Q: The target is a PqqD family protein from a hydrothermal vent metagenome: MKDDTCMPMQKQGMISQLVDGEVLILNNQGAEVHQLNEVASLIWSYCDGAHSIDSIALLLLEKYAVSEMQAAKDTAQTVSQFKEKGLLESVDR

The starting binder is a nanobody: QVQLVESGGGLVQAGGSLRLSCTASGRTSGIRSMAWFRQAPGKEREFLATVLIRKDTTYYMDSVKGRFTISRDKGKNTVYLQMDSLKPEDTAVYYCTALVGTIVSQLYWGQGTQVTVSS

Computed backbone of the complex, before any changes:
């Protein structure tokens, strides 16, 4: 329920570079770097402020042989880690 | 649980070369890539290059592309940074790092090695 209203959006000013199927995210002109696994990289590509977590989970089903429930859990977990690492735009008040 | 030890820093004249090395020890099985950063006096830390362990795929920032080469020993937890055509602005502390994790990596830092390029 809470995550259904969240439309995750990549924080501005970061550089995303795809390397061998995995995204590297460079923060603050390369002062920090994060490496995403392949599934997280795909989820990241949909973090444009226009897709809900549920919508992203449904898009994963086009690429991976998993249940809708597993896709939803994996997406929510992945987006939670993006939030914990400060990779998403802050829109909360 | 990952320890990183850099070596190979020192003083070199402009136009010269140095090779840095870094060995990871401890719980190394979760390392997904190893990377080099540097920090010049009064500047922010700067990512330079990384090598992804699985296929040895490399990525370089434009500032060092063509002058620096990252590599590693086959089957080893040792990464190298070959630095050629060094300039005084390359003077910095160089840090080895390891990216560890499953979904979003965690970054682990070495203690750094000083590189000084004289004109």
């Amino acid at each position: 329920m809470k995550d259904d209203t969240c439309m995750p959006m990549q924080k501005q000013g970061m550089i995303s570079q795809l390397v061998d199927g995995e995204v590297l995210i460079l923060n603050n002109q390369g002062a920090e770097v994060h490496q995403l696994n392949e599934v997280a990289s795909l989820i990241w590509s949909y973090c444009d402020g226009a897709h809900s977590i549920d919508s992203i989970a449904l898009l994963l089903l086009e690429k991976y042989a998993v249940s809708e429930m597993q896709a939803a859990k994996d997406t929510a977990q992945t987006v939670s880690q993006f939030k914990e690492k400060g990779l998403l735009e802050s829109v909360d008040r | 649980q990952v320890q990183l030890v850099e070596s190979g820093g020192g003083l070199v004249q402009a136009g010269g070369s140095l090779r840095l090395s870094c060995t990871a020890s401890g719980r190394t099985s979760g390392i997904r890539s190893m990377a080099w950063f540097r920090q010049a006096p009064g500047k922010e830390r700067e990512f330079l290059a990384t090598v992804l362990i699985r296929k040895d795929t490399t990525y370089y920032m434009d500032s060092v592309k063509g002058r620096f080469t990252i590599s590693r020993d086959k089957g080893k937890n040792t990464v190298y940074l070959q630095m050629d055509s060094l300039k005084p602005e390359d003077t910095a502390v160089y840090y080895c790092t390891a990216l560890v994790g499953t979904i979003v990596s965690q970054l682990y830092w070495g203690q750094g090695t000083q590189v000084t390029v004289s004109s």

Where do they meet?

A: The site centres on the target's strand from Ala31 to Leu36. It extends to the neighbouring Val19, Asp20, Glu22 and Leu24, and to a helix bearing Gln77, Gln81 and Lys85. The nanobody uses all three CDR loops and some framework. Numbering is sequential along each chain and follows no antibody scheme. Nothing here comes from an assay; all structures and effects on binding are a model's predictions.

Q: With the starting nanobody as the template, what does R32S do in the first round?

A: It brings a large predicted loss. The binder's Arg32, in CDR1, forms a salt bridge with target Glu22, lies against Gln35 and Asn37, and hydrogen-bonds to the Leu36 backbone. Serine only grazes Gln35, probably because it is too short to span this surface.

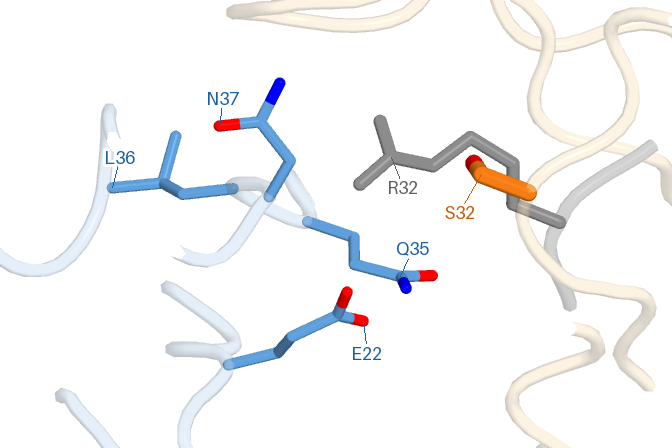
R32S is shown with the old side chain in gray, the new one in orange, and target Glu22, Gln35, Leu36 and Asn37 in blue. Only one of the repeated predictions is pictured each time, with dashes for its possible hydrogen bonds; a bond that most other predictions lack is treated as absent in the text.

Q: What about R32T/S105I?

A: This pair is predicted to bind far more weakly. It replaces both Arg32 and CDR3's Ser105, which pairs backbone to backbone with target Gln35. No reliable bound arrangement emerges, so the new contacts are unknown and neither mutation can be blamed alone.

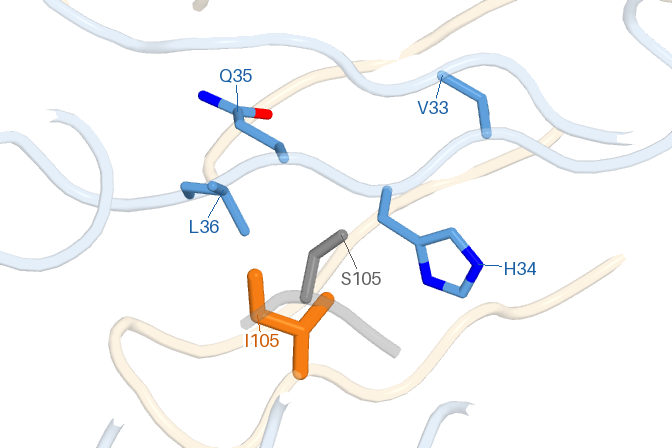
S105I is overlaid on the template's pose beside target Val33, His34, Gln35 and Leu36.

Q: How does R32M/T57S fare?

A: It outperforms the template in silico and takes its place. Met32 gives up the salt bridge to target Glu22 but lies along Gln35, Leu36 and Asn37, suggesting that reach matters more than charge here. In CDR2, Thr57 rests against target Val19 and Asp20, whereas Ser57 hydrogen-bonds to Asp20. The binder's Lys55 also moves its salt bridge from target Asp20 to Glu38. The gain could come from either mutation or both.

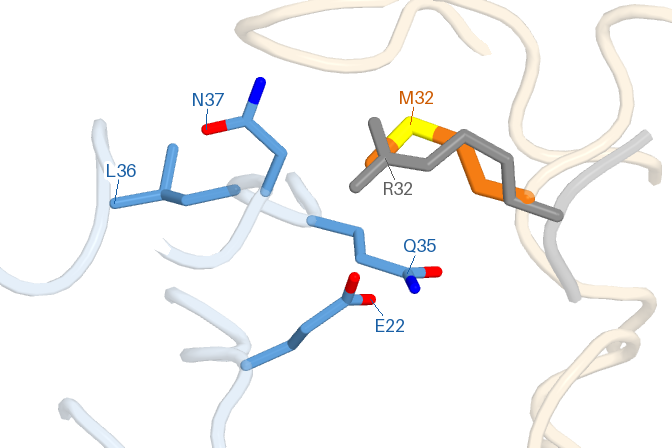
R32M is shown with target Glu22, Gln35, Leu36 and Asn37.

Q: What happens with I103H?

A: Predicted binding is about the same, so the template stays. In CDR3, Ile103 leans on the target helix at Gln77, Thr78 and Gln81, while histidine turns to Asn37 and Val39. Both keep a backbone hydrogen bond with target Asn37, which may explain the tolerance.

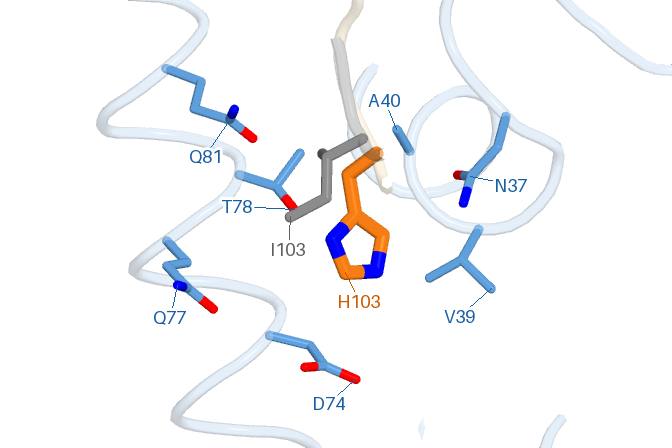
I103H appears among target Asn37, Val39, Gln77, Thr78 and Gln81.

Q: And S33G?

A: That is a predicted gain, and it joins the template. In CDR1, Ser33 hydrogen-bonds to target Gln35, and glycine does so through its backbone. The binder's Met32 adds its own backbone bond to Gln35, Leu52 meets that same glutamine, and Thr50 reaches target Leu24. Removing the side chain plausibly lets the loop settle closer.

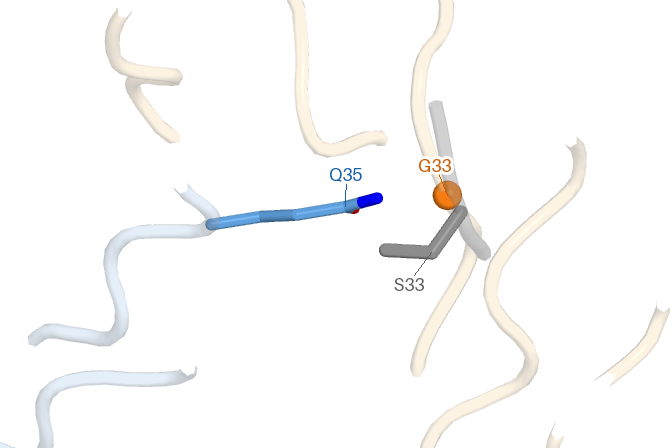
S33G is shown beside target Gln35.

Q: What does Y59A/S105K do?

A: It is expected to be a much weaker binder. In the template, CDR2's Tyr59 covers target Gln17, Val19 and Leu24, and Ser105 bonds to target His34 and Gln35. The variant cannot be placed with confidence. Losing the ring could be costly, as could putting a long, charged side chain beside the strand.

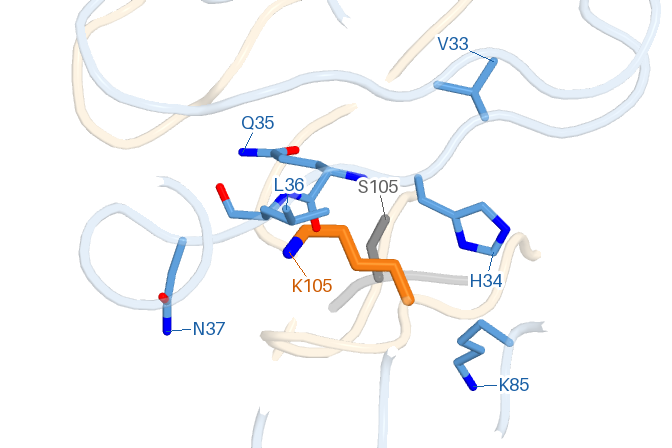
S105K is overlaid on the template's pose near target Val33 through Asn37 and Lys85.

Q: How about G33Q?

A: The predicted loss is large. Gly33 holds its backbone against target Gln35, and with glutamine there is no dependable model of the complex. A likely reason is that this spot has little room for a side chain.

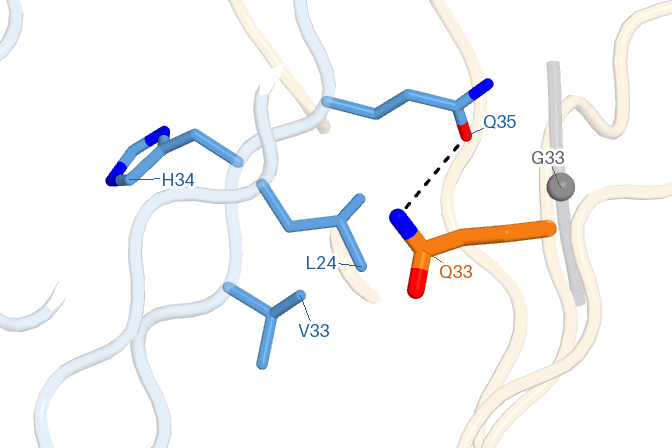
G33Q is shown with target Leu24, Val33, His34 and Gln35.

Q: What comes of I103F?

A: It ties with the template in silico and is not kept. Phenylalanine retains isoleucine's helix contacts and backbone bond to target Asn37, and also reaches Asp74. Next door, the binder's Val104 trades contact with target His34 for Gln81. The ring seems to fit without adding a net benefit.

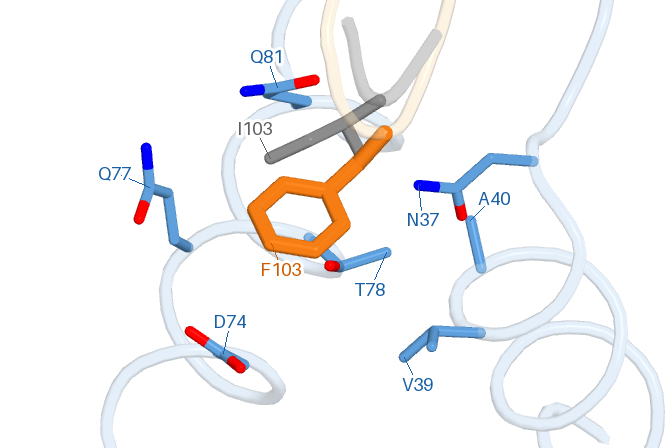
I103F appears with target Asn37, Asp74, Gln77, Thr78 and Gln81.

Q: And the round with R54N/L107Y?

A: That variant underperforms in silico. CDR2's Arg54 only skims target Glu22 and Glu38, and asparagine makes no lasting contact. CDR3's Leu107 lightly brushes the target strand, whereas tyrosine lies against Glu32, Val33 and His34. However, the binder's framework contacts shift, with Phe47 leaving target Gly30 and Val33 and meeting Leu24. That rearrangement, or losing a positive charge near the glutamates, may outweigh the added contact.

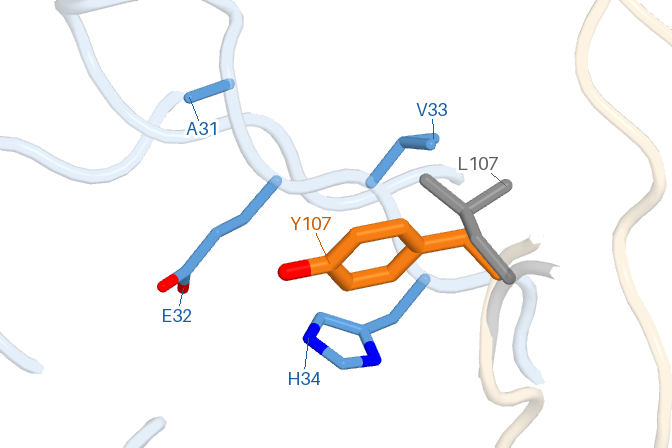
L107Y is shown along target Ala31, Glu32, Val33 and His34.

Q: What is the result for Y59V/L107W?

A: It is predicted to bind much more weakly. Val59 still touches target Val19 and Leu24 but lacks tyrosine's reach to Gln17, and the binder's Ser57 no longer rests on target Asp20. Trp107 makes fuller contact than leucine with target Glu32 and Val33. Too little side chain at 59 or too much at 107 could be responsible.

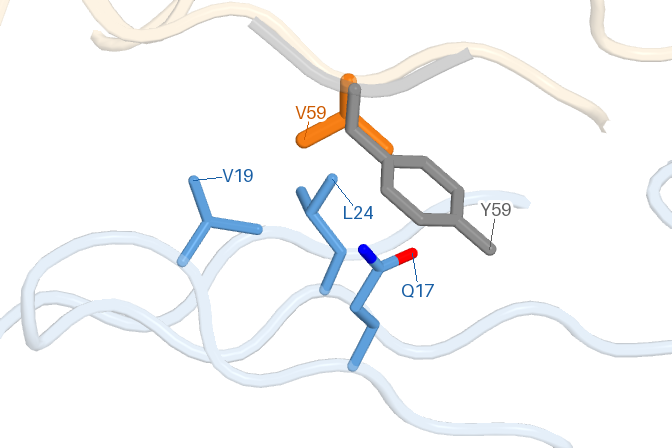
Y59V is shown with target Gln17, Val19 and Leu24.

Q: What about Y59F/Q106V?

A: Predicted binding holds level, and the template is unchanged. Phe59 covers target Gln17, Val19 and Leu24 just as tyrosine does, suggesting that the hydroxyl is dispensable. In CDR3, Gln106's hydrogen bond to target Lys85 gives way to a nonpolar contact from valine.

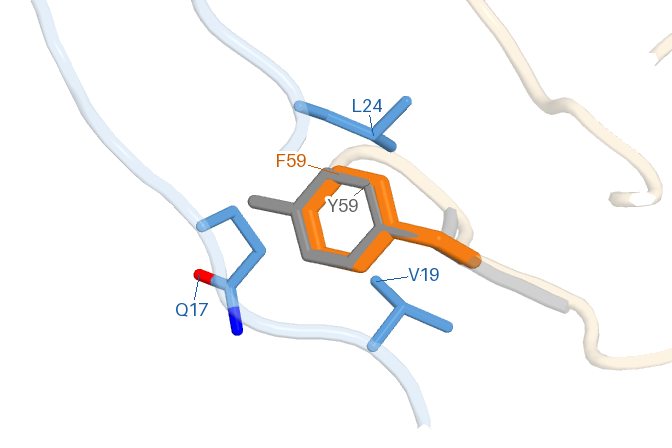
Y59F appears beside target Gln17, Val19 and Leu24.

Q: How does S57A/I103F compare?

A: There is neither a predicted gain nor a loss, so the pair is set aside. Alanine loses Ser57's hydrogen bond to target Asp20 and hardly meets the surface, while Phe103 adds target Ala40 and Asp74 to isoleucine's contacts. Either that bond is worth little or the mutations offset each other.

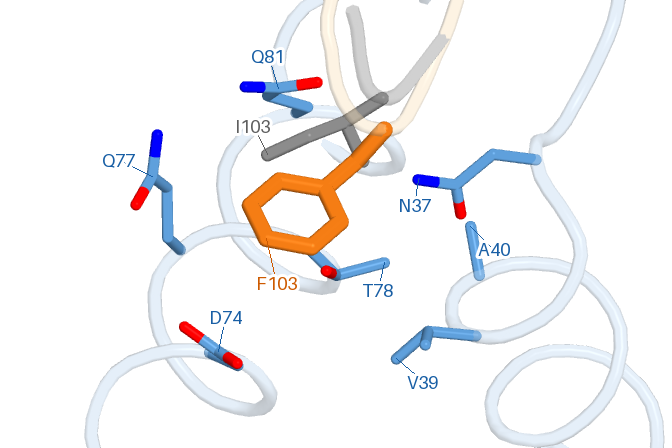
I103F is shown with target Ala40, Asp74, Gln77, Thr78 and Gln81.

Q: And K55R?

A: It is expected to bind about equally well, and lysine stays. Either side chain at this CDR2 position lies against target Asp20 and forms a salt bridge with Glu38, as suits two long, positively charged residues.

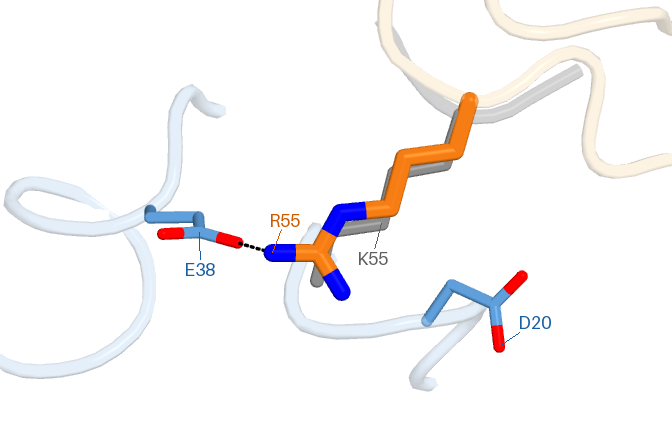
K55R is shown with target Asp20 and Glu38.

Q: What does G33P do?

A: It underperforms badly in silico. Gly33's backbone hydrogen bond to target Gln35 disappears, and the binder's Met32 loses its hold on target Gln35 and Leu36. Proline has no backbone NH to donate and restricts loop shape, either of which could spoil the close approach.

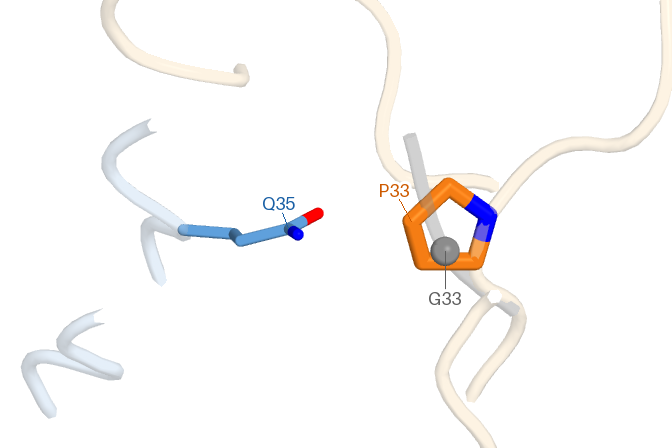
G33P appears next to target Gln35.

Q: And G33P/S105A?

A: This also gives a large predicted loss. Both original residues bond to target Gln35, but the variant's placement is too uncertain to describe new contacts. Since proline alone is already damaging in the predictions, this round says little about Ala105.

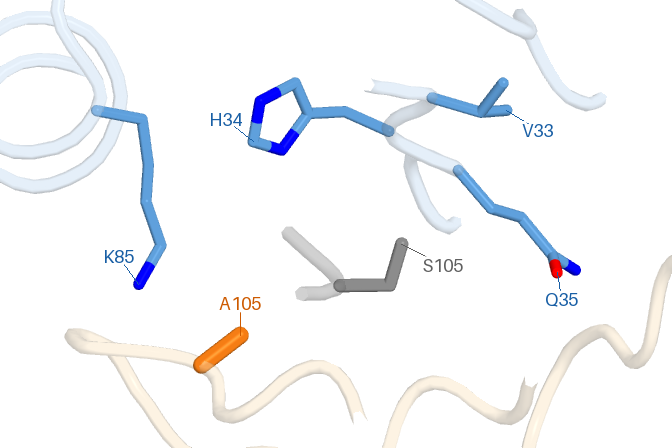
S105A is overlaid on the template's pose near target Val33, His34, Gln35 and Lys85.

Q: How does Q106T fare?

A: It matches the template in silico and is not adopted. Threonine loses glutamine's hydrogen bond to target Lys85 and scarcely reaches it, while the binder's Val104 now touches that lysine. The bond appears to be optional.

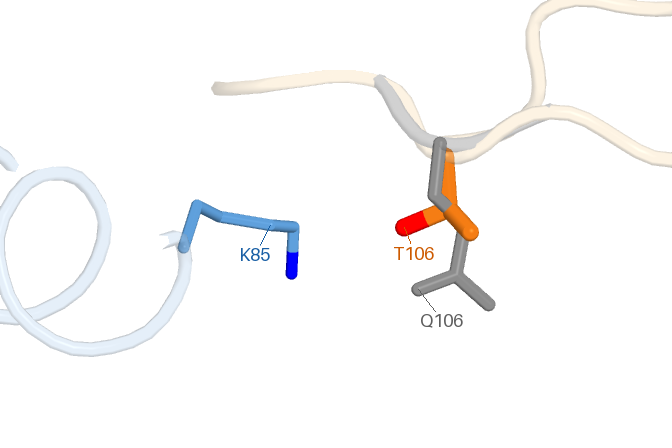
Q106T is shown beside target Lys85.

Q: What happens with S105T?

A: Predicted binding is essentially unchanged, so serine remains. Threonine preserves serine's hydrogen bonds to target His34 and Gln35, probably because it keeps the hydroxyl and adds only a methyl group.

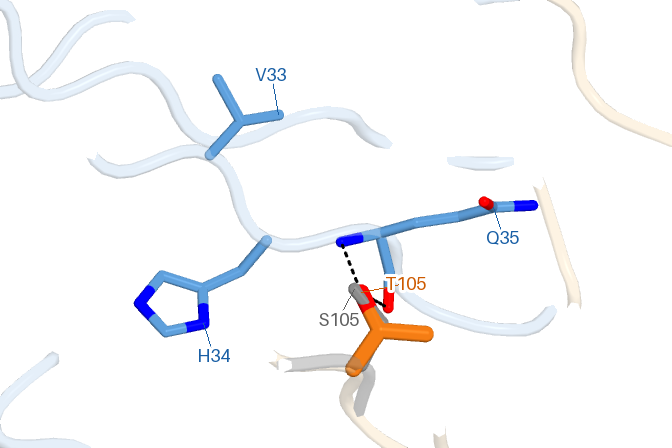
S105T appears along target Val33, His34 and Gln35.

Q: Which design is best overall?

A: It is the template carrying R32M/S33G/T57S, which has a confidently modelled interface and is predicted to bind far more tightly than the start. Its sequence is: QVQLVESGGGLVQAGGSLRLSCTASGRTSGIMGMAWFRQAPGKEREFLATVLIRKDSTYYMDSVKGRFTISRDKGKNTVYLQMDSLKPEDTAVYYCTALVGTIVSQLYWGQGTQVTVSS

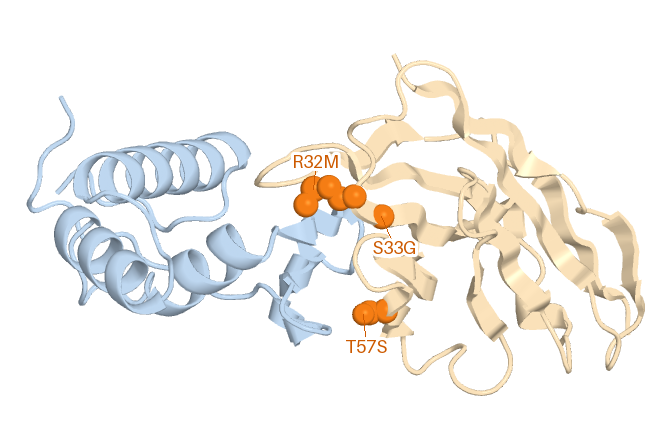
The whole final complex is shown with the target in pale blue, the binder in pale orange, and the side chains that differ from the start as orange spheres.

Q: What does this target want from a binder?

A: The predictions favor a close fit around target Gln35, held by backbone hydrogen bonds from binder positions 32, 33 and 105. That means a long side chain such as methionine at 32, glycine at 33, and serine or threonine at 105. They also favor an aromatic ring at binder position 59 over target Gln17, Val19 and Leu24. Lysine and arginine serve equally at 55, opposite target Glu38. The binder's Phe37, Phe47 and Leu99 surround target Val33, and its Val104 meets target His34 and Phe82, though no round tests these.

Binder positions 103 and 106 accept varied side chains without a predicted gain, and a small residue suffices at 57. The clearest things to avoid are serine at 32 and glutamine or proline at 33. Small residues at 59, large aromatics at 107, isoleucine or lysine at 105, threonine at 32 and asparagine at 54 are also suspect, but their predicted losses all come from paired mutations.